How can a small helical protein hold a surface where oily side chains lie among charged ones? It has to cover the nonpolar patches while leaving each charge either a partner or access to water. The target here is the biopolymer transport protein ExbD from Prevotellaceae, possibly just one domain of it.

Target sequence: MLLVFFLVTTSIDSDSGLQRRLAPPPQSEEEAELVVRRSDMMRLDIAADNRLTCDGEDITPEELVRRIETFVESKRTKHVLSVHVDRSATYDTYFAMQNAIMAAYNNLRDRYARQRYGRPYAECDTKEKTMVAERYPQRISETTEGGGR

The starting binder is a 92-residue minibinder: NENEKLRREILMLFRFIRFVLEDMYVISSPEARKEFSRLYKEVEEMEKEFKKSDLSIEDKKELIKAYKAFYSFLQSAQFQLFLEKSEEEESQ

Predicted starting complex, target first:
Amino acid sequence: MLLVFFLVTTSIDSDSGLQRRLAPPPQSEEEAELVVRRSDMMRLDIAADNRLTCDGEDITPEELVRRIETFVESKRTKHVLSVHVDRSATYDTYFAMQNAIMAAYNNLRDRYARQRYGRPYAECDTKEKTMVAERYPQRISETTEGGGR
Amino acid sequence: NENEKLRREILMLFRFIRFVLEDMYVISSPEARKEFSRLYKEVEEMEKEFKKSDLSIEDKKELIKAYKAFYSFLQSAQFQLFLEKSEEEESQ
């Protein structure tokens, strides 16, 4: 049995309440639109040719970090990153995008924690971390494209 | 080479999974934090075991698929928790 199969079955099937607290994710962009305003959504795409775009514009991972920081700062708890990845996309491009997303959230949270509490986010206590994370929550909806062939 | 590339990719997926689990921990009730902490420790142990392993290229390809699916599931679950929290606040 593969290590991953064991992890997934033991972690997700637990009666710990993890599964009971989770709602099904939106299945399509249309479902996301019913919940979230389009002006509060930033669309990230990785096409079959590995082009990374932000709201239809080609973008480097470095510029993506800055674009996400600006967007999340302006929308805060209302923002959604809508991520669409073609099944043919390379893992290199996928990981570069995901690293940029993670860096943007970390930068926002660390900057705010330093200003508010005088220390980096990682050194904040649980109550402080809760305040920072609720100000800049991770709100990512990922869909894999191309599954219908 | 492909073996080292797949190894790096799996280690990156562990980073992404930990990033989401840490967030789920801090935004959760005290009861739920216990379960997320336990899951986080399990992920840490799996990463330690992976680093010691000598898995085949084919086994690594299976791990990437499963871990990417698990990461996507966690992202969606966290997103839904915030949607539910927002609705509760509006009803008050």

All structures and binding effects here are computed, and none has been tested by experiment. Each mutant is made from the running best and compared with it.

## Mutant 1: L13P/L81M

Does L13P/L81M strengthen binding to the target?

Prediction: No, binding gets far weaker. Binder position 13 lies against target F95 as either leucine or proline, while M81 in helix 3 only grazes target R21, where leucine packed. Proline lacks a backbone NH and may distort helix 1, though the two mutations are not tested apart.

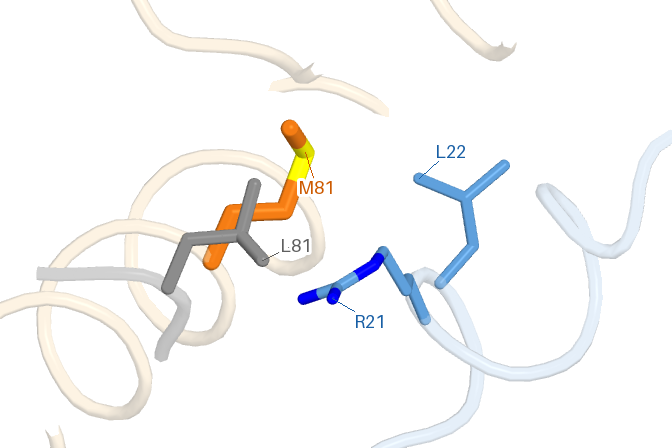
L81M near target R21 and L22, with the old side chain gray, the new one orange and target residues blue. The close-ups each come from a single predicted structure, whose polar contacts are dashed; the text goes by what most predictions agree on, which may be fewer bonds.

## Mutant 2: F16L

Should the F16L mutant bind worse than the running best?

Prediction: No, about the same. In helix 1, leucine keeps the ring's contacts with target F95, Q98 and M102 but loses N99, which binder M12 picks up as the pose shifts. A smaller hydrophobic side chain seems sufficient.

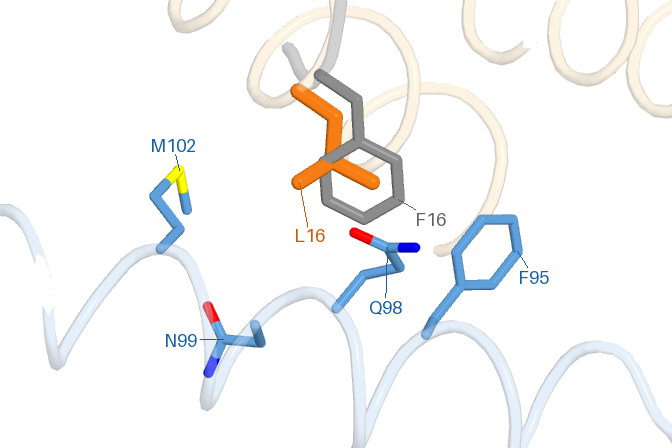
F16L with target F95, Q98, N99 and M102.

## Mutant 3: E9F/F36V

Would E9F/F36V strengthen the binder's grip?

Prediction: No, binding stays roughly where it was. In helix 1, F9 removes a negative charge beside target D92 and packs against Y91, D92 and F95. In helix 2, V36 loses the phenylalanine's contact with target L18, and binder V26 also lets go of target K129 and T130. Gains and losses may cancel.

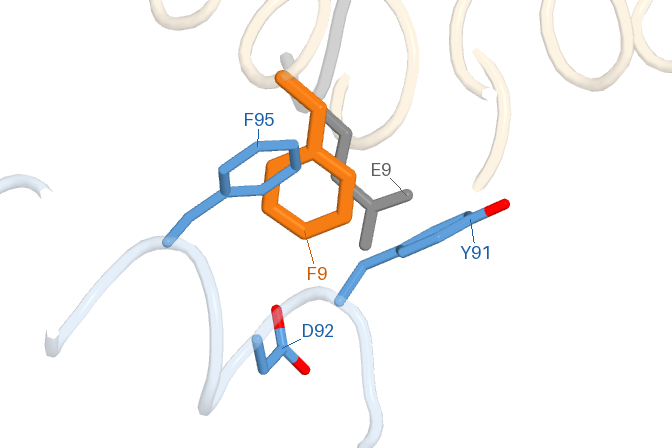
E9F with target Y91, D92 and F95.

## Mutant 4: F79I

Does F79I give the target a stronger partner?

Prediction: Yes, a stronger partner. In helix 3, phenylalanine touched target V80 and R139. With the pose shifted, isoleucine leaves V80 and meets L34, R139, I140 and S141. Its compact, branched shape probably fits better beside this target strand. F79I is carried forward.

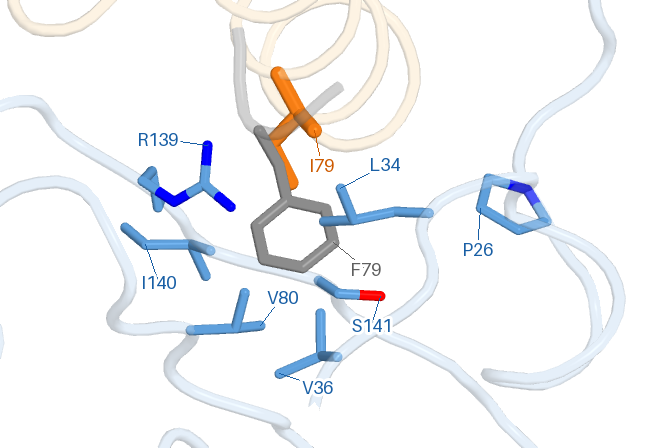
F79I with target residues including L34, V80, R139, I140 and S141.

## Mutant 5: V26E/K65A

Is V26E/K65A an upgrade?

Prediction: No, more of a sidegrade. In helix 1, E26 keeps valine's packing on target K129 and the backbone hydrogen bond to T130, but loses packing on T130. No salt bridge to K129 appears, so a nearby opposite charge does not guarantee a pair. Binder position 65 in helix 3 has no lasting target contact in either form.

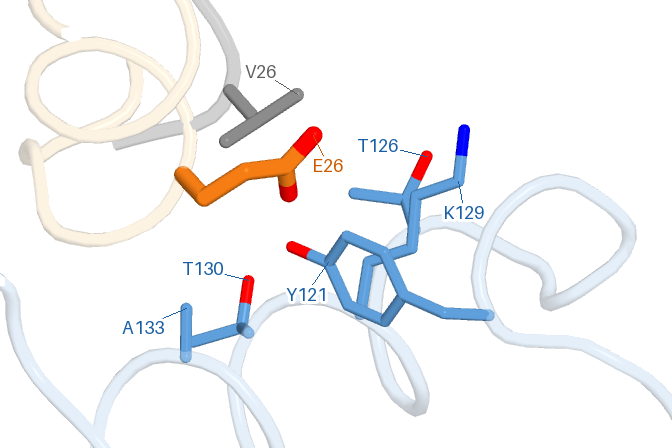
V26E with target Y121, T126, K129, T130 and A133.

## Mutant 6: L74F

Does L74F weaken the interaction?

Prediction: Yes, it weakens the interaction. Leucine in helix 3 only brushed target V8, and phenylalanine makes no stable contact. So small a loss hardly explains the result. The bulkier ring may disturb the binder's own packing, which would fit the shift in pose.

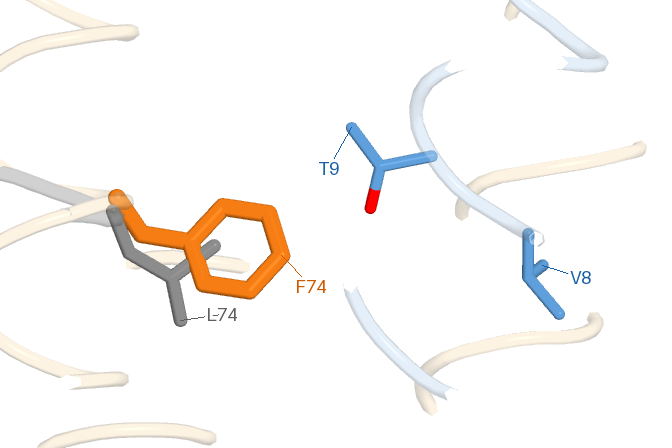
L74F near target V8 and T9.

## Mutant 7: F19L/V20G

Does F19L/V20G strengthen binding?

Prediction: No, binding stays about the same. In helix 1, F19 rested on target M102, Y105 and Q138 and made a backbone hydrogen bond to Q138, which binder V20 also grazed. Neither replacement holds a target contact, and binder D23 loses its hydrogen bond to Q138. The contacts do not explain why so much can be spared.

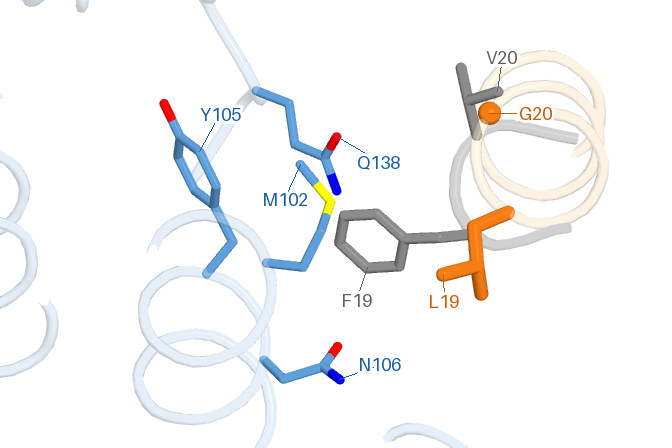
F19L/V20G with target M102, Y105, N106 and Q138.

## Mutant 8: R15E

Should the R15E mutant bind worse than the running best?

Prediction: No, about the same. Arginine in helix 1 hydrogen-bonded to target N99 and lay against M102, whereas glutamate only skims M102. Both target residues are uncharged, which may be why reversing the charge matters little.

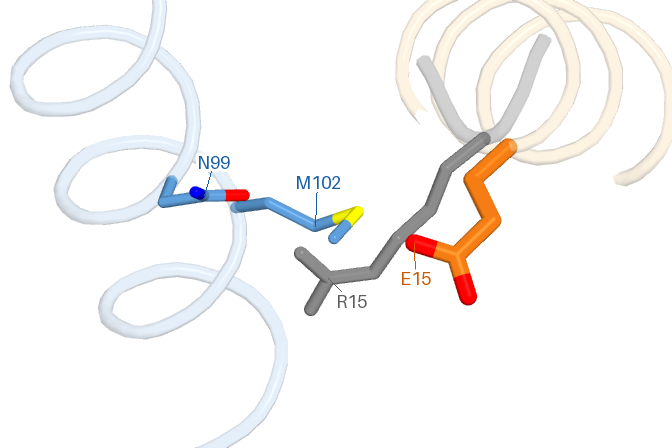
R15E with target N99 and M102.

## Mutant 9: E9Y/V26L

Would E9Y/V26L strengthen the binder's grip?

Prediction: Yes, it strengthens binding. Y9 replaces a repulsive charge near target D92 with a ring that packs on Y91, D92 and F95 and hydrogen-bonds to both the side chain and backbone of D92. L26 keeps valine's contacts with target K129 and T130. As the pose shifts, binder L6 reaches target Y91 and binder E22 pairs with K129, while binder Y71 leaves Q98.

Tyrosine's hydroxyl may supply what F9 lacked, but each came with a different second mutation, so the credit stays with the pair. Both mutations are carried forward.

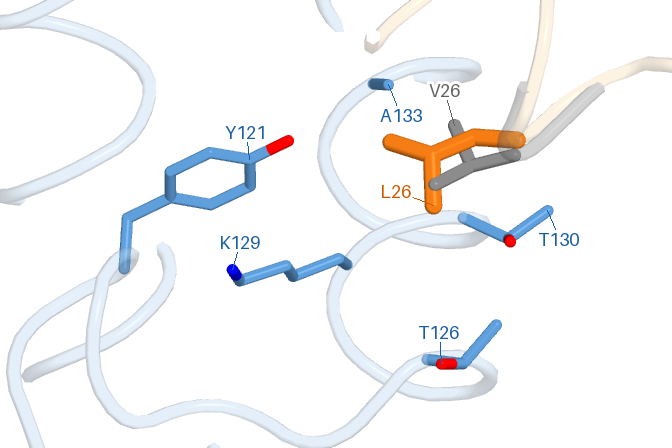
V26L with target Y121, T126, K129, T130 and A133, the old binder overlaid on the new pose.

## Mutant 10: A66E/F82I

Does A66E/F82I give the target a stronger partner?

Prediction: Yes, a stronger partner. Both positions are in helix 3. Alanine had no stable contact, but E66 packs against target R21 and forms a salt bridge with it. I82 trades the ring's packing on target P137 for glancing contacts with P137, Q138 and R139. The pose shifts, and binder M46 engages target Q19, R20 and L22. A better hold on this loop is a plausible cause, though neither mutation is isolated. Both are carried forward.

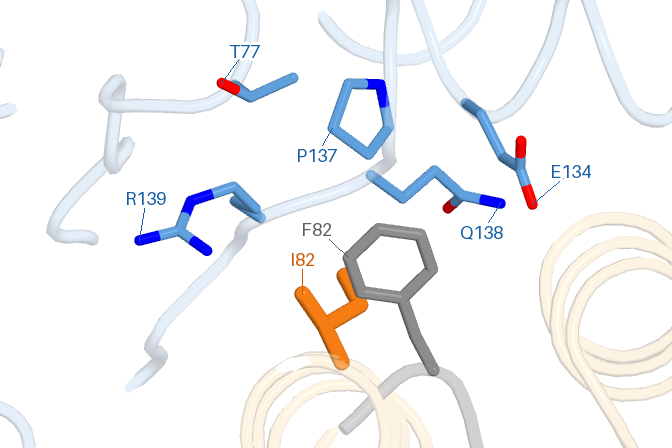
F82I with target T77, E134, P137, Q138 and R139.

## Mutant 11: F19S/Q80K

Is F19S/Q80K an upgrade?

Prediction: No, more of a sidegrade. Serine gives up the ring's packing on target M102, Y105 and Q138 but still hydrogen-bonds to Q138. In helix 3, position 80 swaps a faint contact with target A32 for faint ones with L3 and E30. As with F19L/V20G, the ring at 19 appears dispensable.

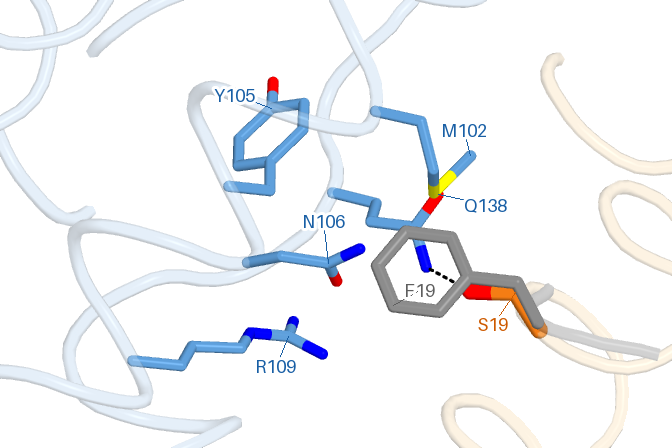
F19S with target M102, Y105, N106, R109 and Q138.

## Mutant 12: S72I/Q75K

Does S72I/Q75K weaken the interaction?

Prediction: No, the interaction is essentially unaffected. In helix 3, I72 replaces serine's hydrogen bond to the backbone of target E142 with packing on that residue. K75 keeps glutamine's contact with target I140 and adds a salt bridge to E142. Lost hydrogen bonds, including those from binder Y9 to the D92 backbone and from binder M46 to Q19, may offset the new charge pair.

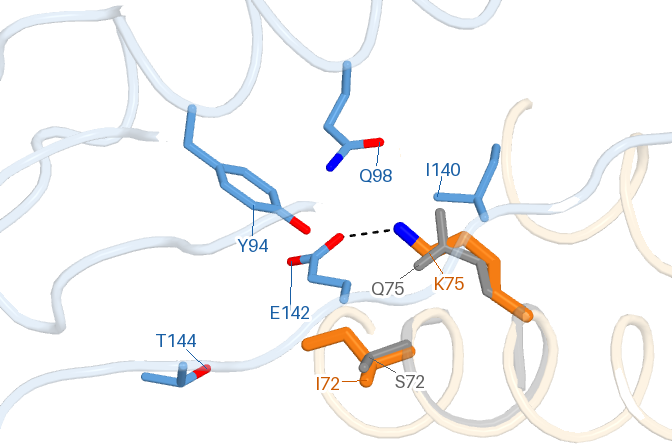
S72I/Q75K with target Y94, Q98, I140, E142 and T144.

## Mutant 13: I27L

Does I27L strengthen binding?

Prediction: No, binding stays about the same. Leucine in helix 1 settles against target E134, which isoleucine only brushed, but binder L26 loses its backbone hydrogen bond to target T130. Nonpolar contact with a glutamate probably offers little in return.

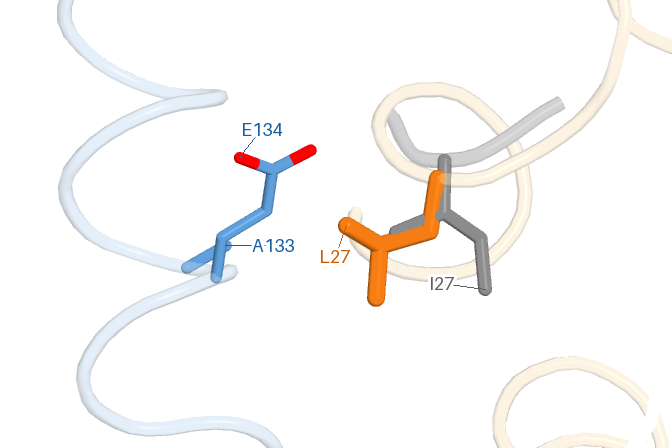
I27L with target A133 and E134.

## Mutant 14: E89K

Should the E89K mutant bind worse than the running best?

Prediction: No, about the same. Neither side chain, near the end of helix 3, holds a target contact, so the reversed charge probably faces water. New contacts elsewhere, with target M1 and V8, bring no evident benefit.

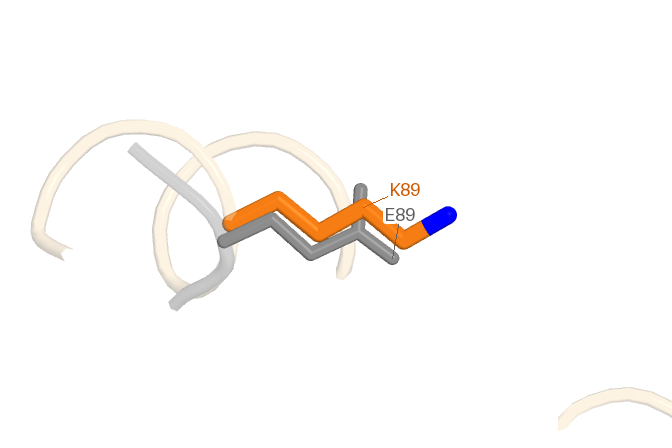
E89K, with no target residue close enough to draw.

## Mutant 15: I27L/S72I

Would I27L/S72I strengthen the binder's grip?

Prediction: No, binding stays roughly where it was. L27 again packs on target E134 and I72 on E142, while the hydrogen bonds from binder positions 26 and 72 to target T130 and E142 disappear. Exchanging polar bonds for packing against glutamates seems an even trade.

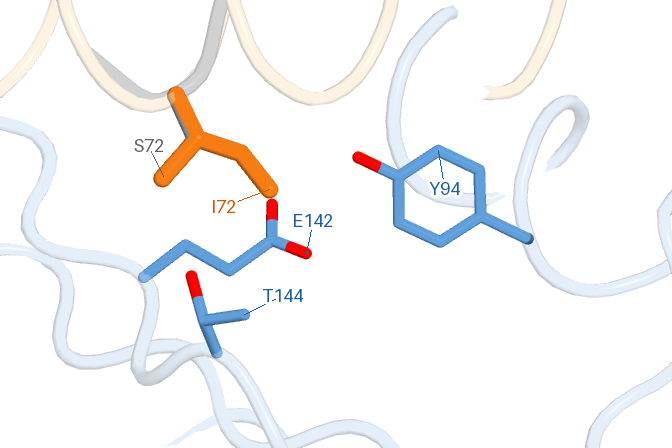
S72I with target Y94, E142 and T144.

## What this target wants

The best design overall is mutant 10, which carries E9Y/V26L/A66E/F79I/F82I. It is predicted to bind far better than the start, with a confidently modeled interface.

Final sequence: NENEKLRRYILMLFRFIRFVLEDMYLISSPEARKEFSRLYKEVEEMEKEFKKSDLSIEDKKELIKEYKAFYSFLQSAQIQLILEKSEEEESQ

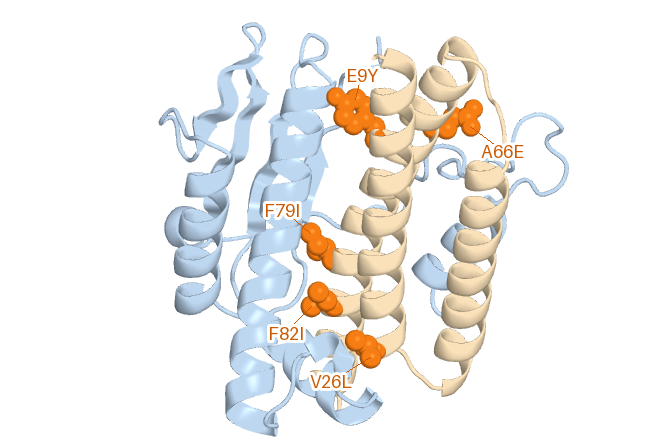
The final complex, with the target pale blue, the binder pale orange and side chains that differ from the start as orange spheres.

The predictions favor a hydrophobic face on binder helix 1, with Y9, M12, L13 and F16 covering target F95, although leucine also serves at 16. At 9, they favor a ring that can hydrogen-bond to target D92, a choice tested together with L26 against target K129 and T130. In helix 3, they favor branched isoleucine at 79 beside target L34 and R139 to S141, the one gain traced to a single mutation. They also favor glutamate at 66 facing target R21, in company with I82.

Binder K5, E22, D23, E49 and K85 form modeled salt bridges with target D92, K129, R109, R20 and E134, respectively, though none is probed by mutation. Binder positions 15, 19, 27, 72 and 89 tolerate the replacements tried, without predicted gain.

The predictions argue against phenylalanine at 74 and against L13P/L81M, where proline within the helix is the likelier cause. They also caution against judging by contacts alone, since a new salt bridge or extra packing can leave computed binding unchanged.